The target was the anti-sigma factor antagonist from Leptospira.

Target sequence: MKIIVNESDLTYEGLSDFHRKITELIDKTEIDLLLDFHKISMTLDSSTIGELMKFHSLMKAKHLTLRLINVNKLTRTVFRLNKLDSILAFEDSIPS

Starting minibinder sequence: SSKEAARAFRIPLIKNLFSYLKEEGAASEGLTSFYNEVIFGNAPDEAVIELERKVLETLRRHL

Predicted complex (target, then binder):
């Protein structure tokens, strides 16, 4: 199941609605969830990273994987510097 | 919930990124002064959020 992330989802104002939307999908899904970041040019901040770690934990509890695709280089560097790249499943270049 | 998730990563993220920038010689005197004021002072939440923004922007320019 693929979800395209919009920059409005990751704003301070939008993050609560994004949380609710994704957690409801995680609750119902029987397959892996792909979050597609191709529209995101900004660096993901601590608020977004915290949400992704929560989504990861919820998927893992169901023996499923949260997959992140089209994550920009800057954000991947942020994840690597915080040793999060060994926890979250990143995928390169998947056509949207 | 969402706010607790954000709090779990905010300070550690700032510290890890600032440490990297310092090691790379990319942390200006102004950024270092702001970092010390926020991390070791009694800074309000707004200042912590602003510090994160500046650290991330500095990283973007460095990379």
């Amino acid at each position: 199941m693929k979800i395209i992330v919009n920059e409005s989802d990751l704003t301070y104002e939008g993050l609560s609605d994004f949380h609710r939307k994704i957690t409801e999908l995680i609750d119902k899904t029987e397959i892996d969830l792909l979050l597609d970041f191709h529209k995101i040019s900004m660096t993901l901040d601590s608020s977004t990273i915290g949400e992704l770690m929560k989504f990861h934990s919820l998927m893992k509890a169901k023996h499923l994987t949260l997959r992140l695709i089209n994550v920009n280089k800057l954000t991947r560097t942020v994840f690597r510097l915080n040793k999060l790249d060994s926890i979250l499943a990143f995928e390169d270049s998947i056509p949207s | 919930s969402s706010k607790e998730a954000a709090r779990a990563f905010r300070i550690p993220l700032i510290k890890n990124l600032f440490s990297y920038l310092k090691e790379e010689g990319a942390a200006s005197e102004g950024l270092t002064s702001f970092y010390n004021e926020v991390i070791f002072g009694n800074a309000p939440d707004e200042a912590v959020i602003e510090l994160e923004r500046k650290v991330l922007e500095t990283l973007r320019r460095h990379l």

All structures and changes in binding described here came from computational prediction, and none was observed in an experiment.

The first variant, Phe40Tyr, left predicted binding essentially unchanged. Position 40 lay in the binder's second helix and made no lasting contact with the target as either residue, so the added hydroxyl had no evident partner there. The starting design remained the incumbent.

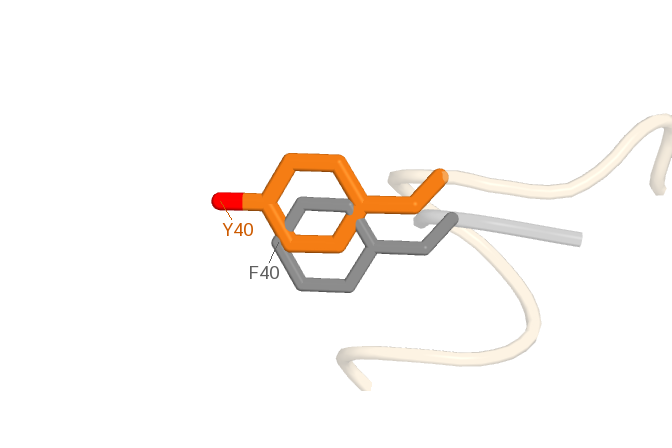
Phe40Tyr, with no target residue near enough to draw; close-ups show old side chains in gray, new ones in orange and target residues in blue. Each close-up shows one of several predicted models, with close polar atoms joined by dashes; a bond that most other predictions lack is treated as absent in the text.

Phe9Trp + Arg60Met also performed about as well as the incumbent in silico, and was not kept. In the binder's first helix, Phe9 had rested against the target's Ile49, Gly50 and Met53. The larger tryptophan kept Ile49 and Met53 and traded Gly50 for Ser46 and Leu84, while binder Leu13 gained contact with Ile49. In the third helix, Met60 lay against the target's Leu74 just as arginine had, suggesting that this contact relied on a flexible, nonpolar stalk more than on charge.

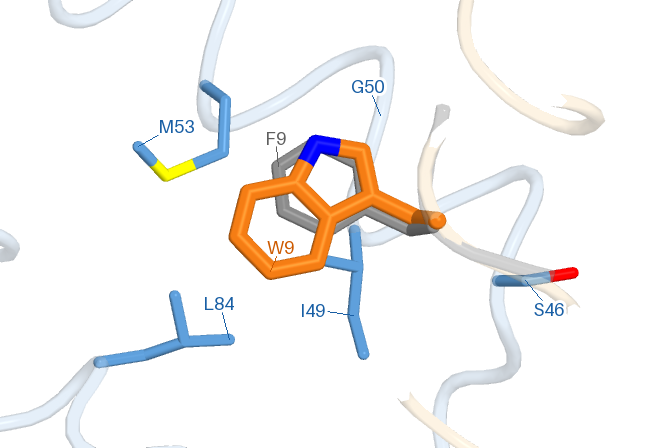
Phe9Trp beside target residues Ser46, Ile49, Gly50, Met53 and Leu84.

Glu52Lys + Leu59Phe was strongly disfavored by the calculation. Both positions were in the third helix, where Glu52 had hydrogen-bonded to the backbone and side chain of the target's Ser46, and Leu59 had touched the target's Leu74. Lysine might have looked attractive because Glu52 sat near the like charge of the target's Asp45, but it cannot accept hydrogen bonds as a carboxylate does. The variant had no reliable docked structure, and the bulkier Phe59 could also have been responsible.

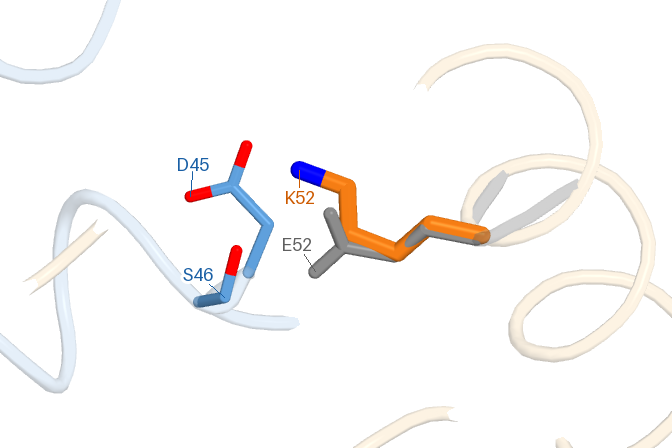
Glu52Lys overlaid on the earlier design's pose, near target residues Asp45 and Ser46.

With Arg60Phe alone, predicted binding was much weaker. The binder's arginine had lain against the target's Leu74, and with phenylalanine the complex could no longer be modelled with confidence. Since methionine had been tolerated here in a pair, the likely problem was shape: a broad, rigid ring cannot bend around a neighbor as a slender chain can.

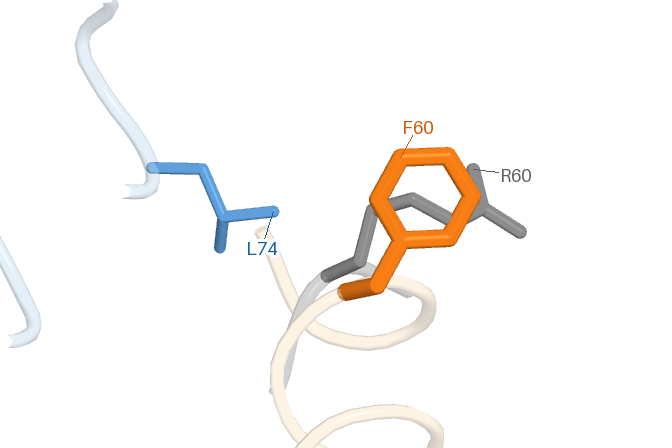
Arg60Phe next to the target's Leu74.

Phe9Leu + Asn16Ile underperformed badly in silico and gave no trustworthy binding pose. These first-helix substitutions removed the aromatic ring that had covered the target's Ile49, Gly50 and Met53, along with the amide that had hydrogen-bonded to the target's Asn82. Leucine offers less flat surface, and isoleucine has no polar side-chain atoms, so either loss could have mattered.

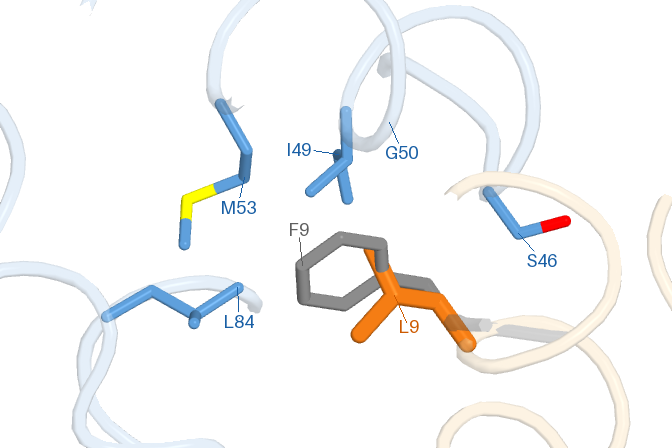
Phe9Leu with target residues Ser46, Ile49, Gly50, Met53 and Leu84.

Predicted binding was also sharply reduced for Phe9Met + Leu17Phe, whose placement on the target was uncertain. Methionine replaced the binder's ring over the target's Ile49, Gly50 and Met53. Further along the same helix, phenylalanine added bulk where Leu17 had met the target's Val78 and Leu81. Both positions stayed hydrophobic, which suggested that hydrophobicity without the appropriate shape was not enough.

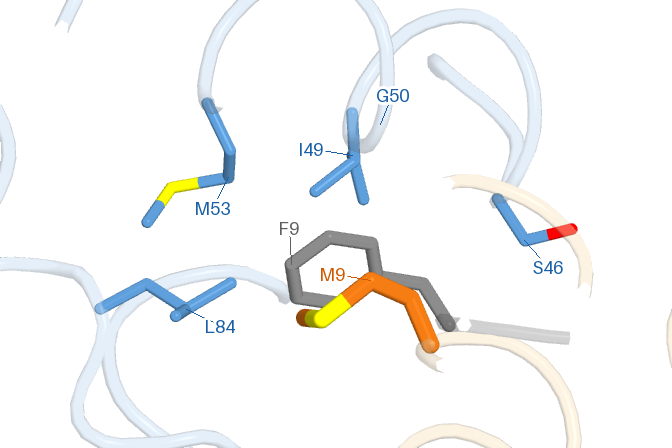
Phe9Met among target residues Ser46, Ile49, Gly50, Met53 and Leu84.

Phe9Tyr + Leu13Trp was disfavored by the calculation, and no dependable pose emerged. Tyrosine brought a hydroxyl to the largely nonpolar patch around the target's Ile49 and Met53. One helical turn away, binder Leu13 had only grazed the target's Ile49, Val78 and Asn82. Such light contact need not mean there is room for an indole, and crowding was a plausible explanation, though it could not be separated from the effect of tyrosine.

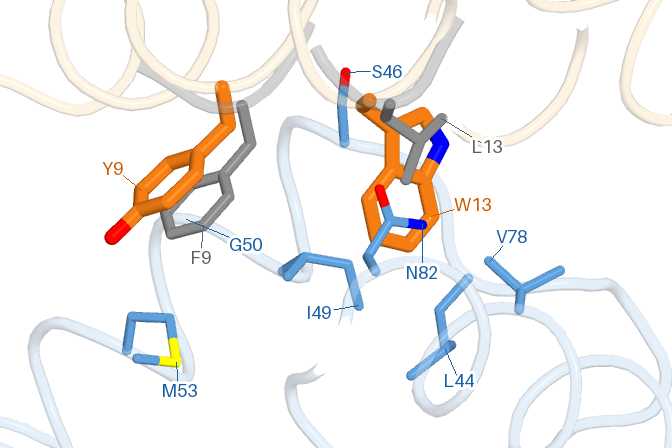
Leu13Trp and Phe9Tyr with nearby target residues, including Ile49, Gly50, Met53, Val78 and Asn82.

For Arg60Val + Leu63Tyr, predicted binding was weaker. Arg60 had reached the target's Leu74, and Leu63, in the loop at the binder's C-terminus, had leaned on the target's Thr77. The new contacts could not be assigned with confidence. Short, branched valine may have lacked the reach of arginine or methionine, or the tyrosine ring may have fitted poorly at the end of the chain.

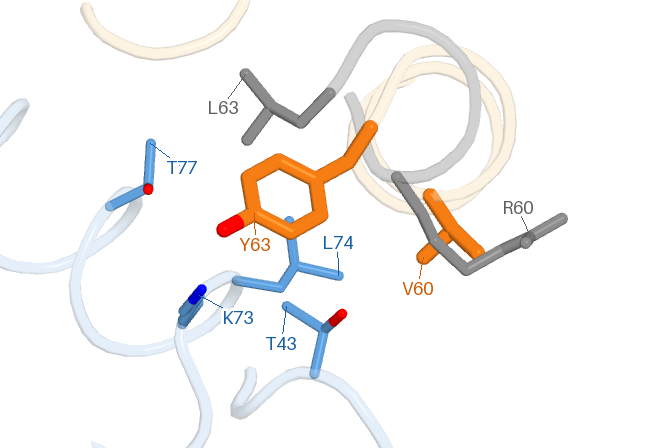
Leu63Tyr and Arg60Val near target residues Thr43, Lys73, Leu74 and Thr77.

Leu17Val + Leu63Gln outperformed the starting design in silico and became the incumbent. Where binder Leu17 had pressed against the target's Val78 and Leu81, the smaller valine only brushed Leu81 and Asn82, and binder Leu13 took up contact with Val78. Gln63 lay against the target's Leu74 instead of Thr77, while binder Glu52 lost its packing with the target's Ser46 but kept the hydrogen bonds. Trimming position 17 may have let the first helix settle differently, and glutamine may have suited a partly exposed terminus, but neither was tested alone.

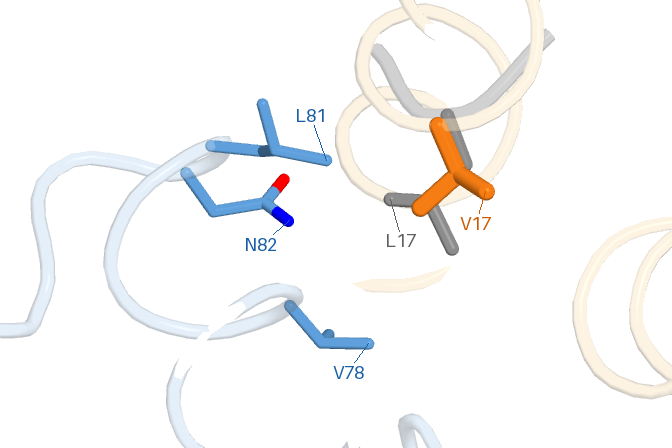
Leu17Val beside target residues Val78, Leu81 and Asn82.

Glu4Ala made no appreciable difference to predicted binding. Neither glutamate nor alanine at this position, early in the binder's first helix, engaged the target consistently, which fitted the indifference to losing the charge. The incumbent stayed as it was.

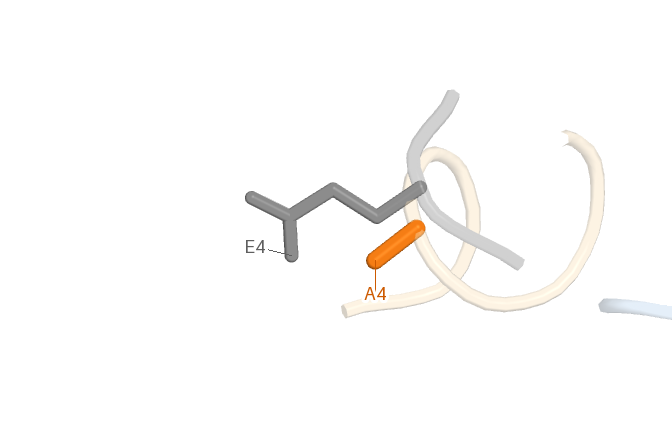
Glu4Ala, with no target residue close enough to be shown.

Ser1Asp + Glu52Gln was heavily disfavored by the calculation. The binder's N-terminal serine had just reached the target's Lys54, whereas aspartate made no stable contact. Gln52 retained the hydrogen bonds to the target's Ser46 and added packing against its Asp45, so the contacts did not explain the loss. One possibility was that a charged carboxylate bonds to Ser46 more strongly than a neutral amide does, although Asp1 could have contributed.

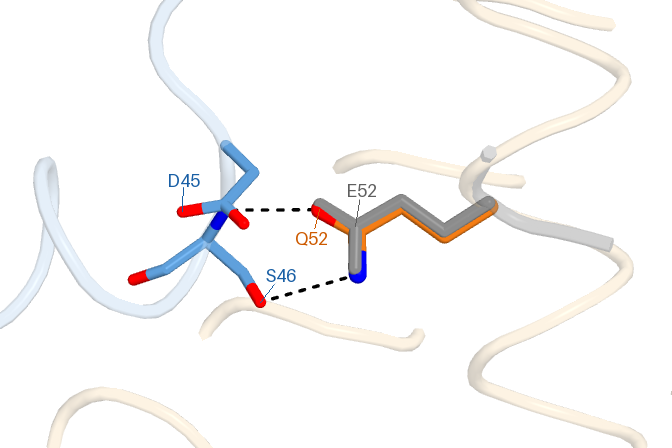
Glu52Gln with target residues Asp45 and Ser46.

Asn16Asp + Leu56Met gave far weaker predicted binding and no well-defined complex. Aspartate resembles the binder's Asn16 in shape, but it adds a charge and loses the side-chain donor that may have served the hydrogen bond to the target's Asn82. In the third helix, methionine replaced a more compact leucine that had sat against the target's Asp45. Both changes looked conservative, yet at least one was costly in the model.

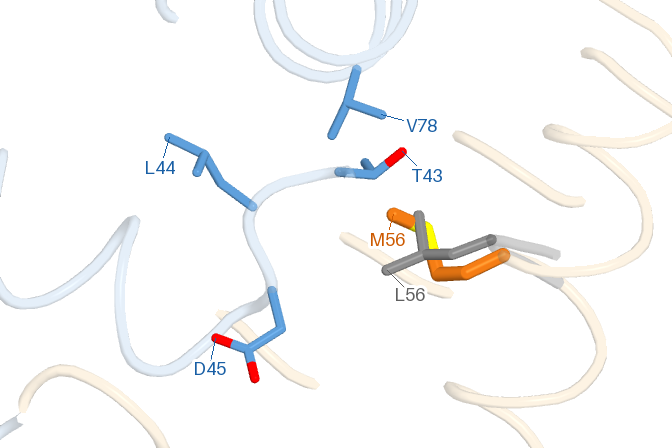
Leu56Met near target residues Thr43, Leu44, Asp45 and Val78.

Predicted binding was improved by Leu13Val + Thr58Ala, and this variant took over as the incumbent. Binder Leu13 had been touching the target's Ser46, Val78 and Asn82, whereas Val13 made a hydrogen bond to Asn82 involving backbone atoms. Binder Phe9 and Glu52 both gained packing against Ser46, as though the shorter side chain had allowed a closer approach. Position 58 had no persistent target contact before or after, but alanine favors helices more than threonine does and may have helped the third helix.

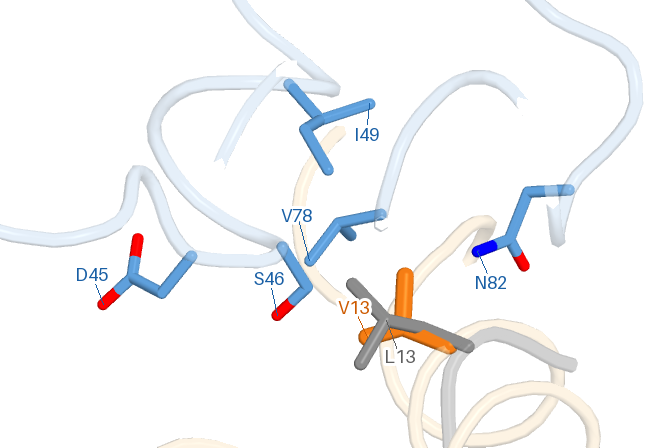
Leu13Val among target residues Asp45, Ser46, Ile49, Val78 and Asn82.

Leu59Trp + Gln63Met fell far below the incumbent in silico, with no credible pose. Both original binder residues had rested on the target's Leu74. Tryptophan added considerable bulk there, and methionine removed the terminal residue's polar amide. This echoed the earlier variant containing Phe59 and hinted that an aromatic ring fitted poorly, although both rings had arrived with another substitution.

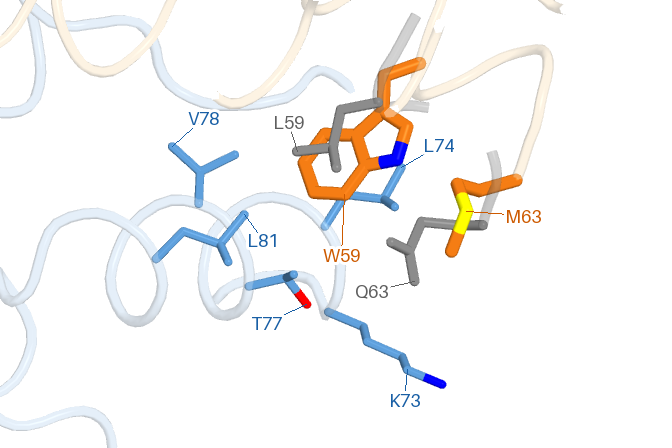
Leu59Trp and Gln63Met with target residues Lys73, Leu74, Thr77, Val78 and Leu81.

Ala6Glu reduced predicted binding. In the first helix, alanine had fitted against the target's Ser47, which glutamate scarcely reached. The binder also lost the hydrogen bond from Ser2 to the target's Glu51, the contact of Ala5 with the target's Gly50, and that of Phe9 with the target's Met53. A new contact between binder Leu59 and the target's Thr77 did not compensate. The longer, charged side chain may have pushed the start of the helix away.

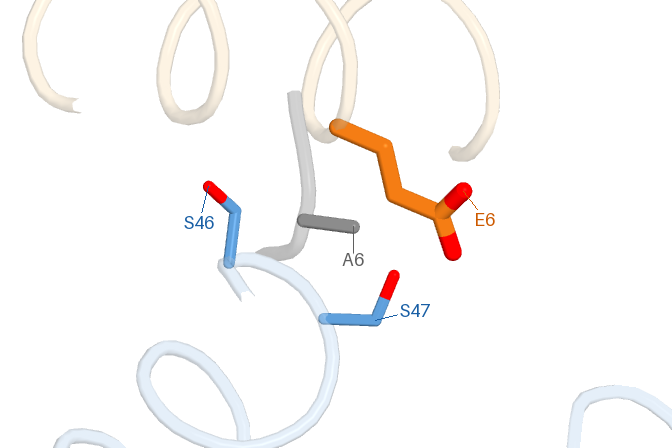
Ala6Glu next to target residues Ser46 and Ser47.

The calculation strongly disfavored Asn16Val + Glu52Tyr and could not place it reliably on the target. Valine removed the binder amide that had bonded to the target's Asn82, and tyrosine put a large ring where the carboxylate had bonded to the target's Ser46. Polar anchors on both contacting helices were thus replaced at once, leaving their separate costs unknown.

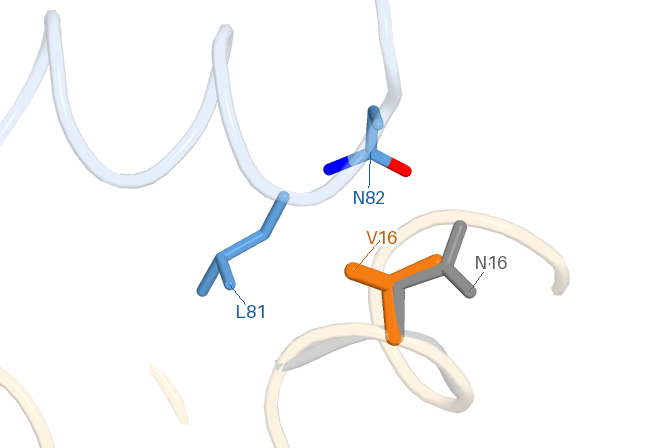
Asn16Val superimposed on the earlier design's pose, near target residues Leu81 and Asn82.

With Pro12Ser, predicted binding was stronger, and the variant became the incumbent. Both proline and serine made only glancing contact with the target's Asn82, but neighboring binder Val13 now packed against it. Meanwhile, binder Ser2, Ala5 and Ala6 lost their respective contacts with the target's Glu51, Gly50 and Ser47. Proline lacks a backbone NH and tends to bend a helix, so replacing it may have reshaped the first helix and seated its middle better. The contacts alone did not account for the gain.

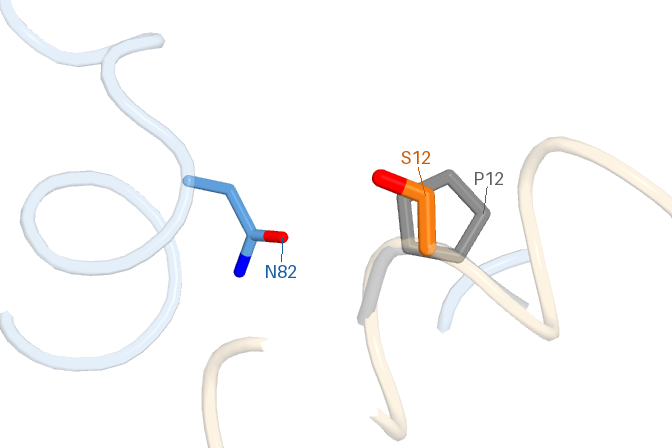
Pro12Ser beside the target's Asn82.

Glu52Phe underperformed the incumbent by a wide margin in silico. The ring still lay against the target's Asp45 and Ser46, and the nearby like charge was gone, but so were the hydrogen bonds to Ser46. Binder Arg10 also lost its hydrogen bond to the target's Ser47, and binder Phe9 and Leu56 lost contact with the target's Leu84 and Asp45, respectively. Binder Gln63 gained packing and a hydrogen bond with the target's Thr77, to little avail. This single substitution suggested that the carboxylate's bonds outweighed any repulsion from Asp45.

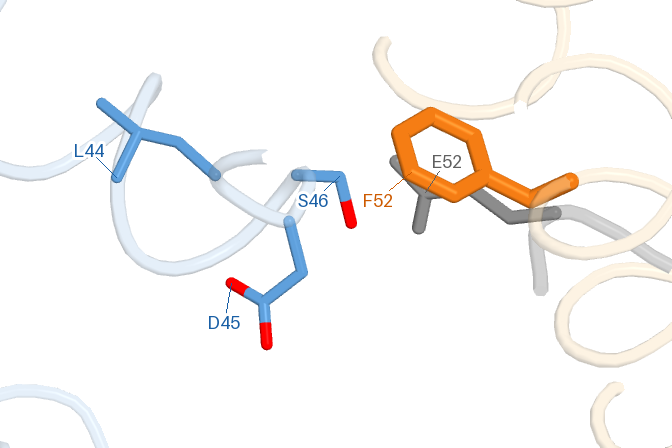
Glu52Phe with target residues Leu44, Asp45 and Ser46.

The best design overall carried Pro12Ser + Leu13Val + Leu17Val + Thr58Ala + Leu63Gln. Its predicted binding was much stronger than that of the starting design, and its interface was modelled with confidence.

Final sequence: SSKEAARAFRISVIKNVFSYLKEEGAASEGLTSFYNEVIFGNAPDEAVIELERKVLEALRRHQ

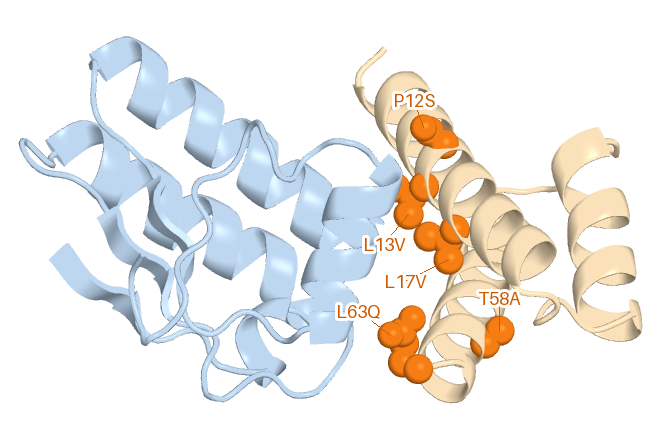
The final complex, with the target in pale blue, the binder in pale orange and side chains that differ from the start as orange spheres.

For this target, the predictions favored a binder with polar anchors on its first and third helices. The clearest was Glu52, bonded to the target's Ser46, and every variant replacing it fared much worse, even with glutamine. Binder Asn16, bonded to the target's Asn82, also looked worth keeping, though it was only changed in pairs. In the final model, binder Arg10 added hydrogen bonds to the target's Ser46 and Ser47.

Around those anchors, the predictions favored packing of the appropriate size. Binder position 9 suited phenylalanine, or possibly tryptophan, over the target's Ser46, Ile49, Gly50 and Leu84. Positions 13 and 17 did well with small valines, and position 12 did better with serine than proline. Binder Tyr20 covered the target's Leu81, and binder Leu56 met the target's Thr43 and Asp45. The target's Leu74 was best served by leucine at binder position 59, a long, flexible chain at 60 and glutamine at 63.

The calculations argued most directly against phenylalanine at binder positions 52 and 60 and glutamate at position 6. Paired substitutions also cautioned against aromatic rings at 13, 17, 59 and 63, and against giving up the ring at 9. The changes tried at 4 and 40, away from the interface, offered no predicted benefit.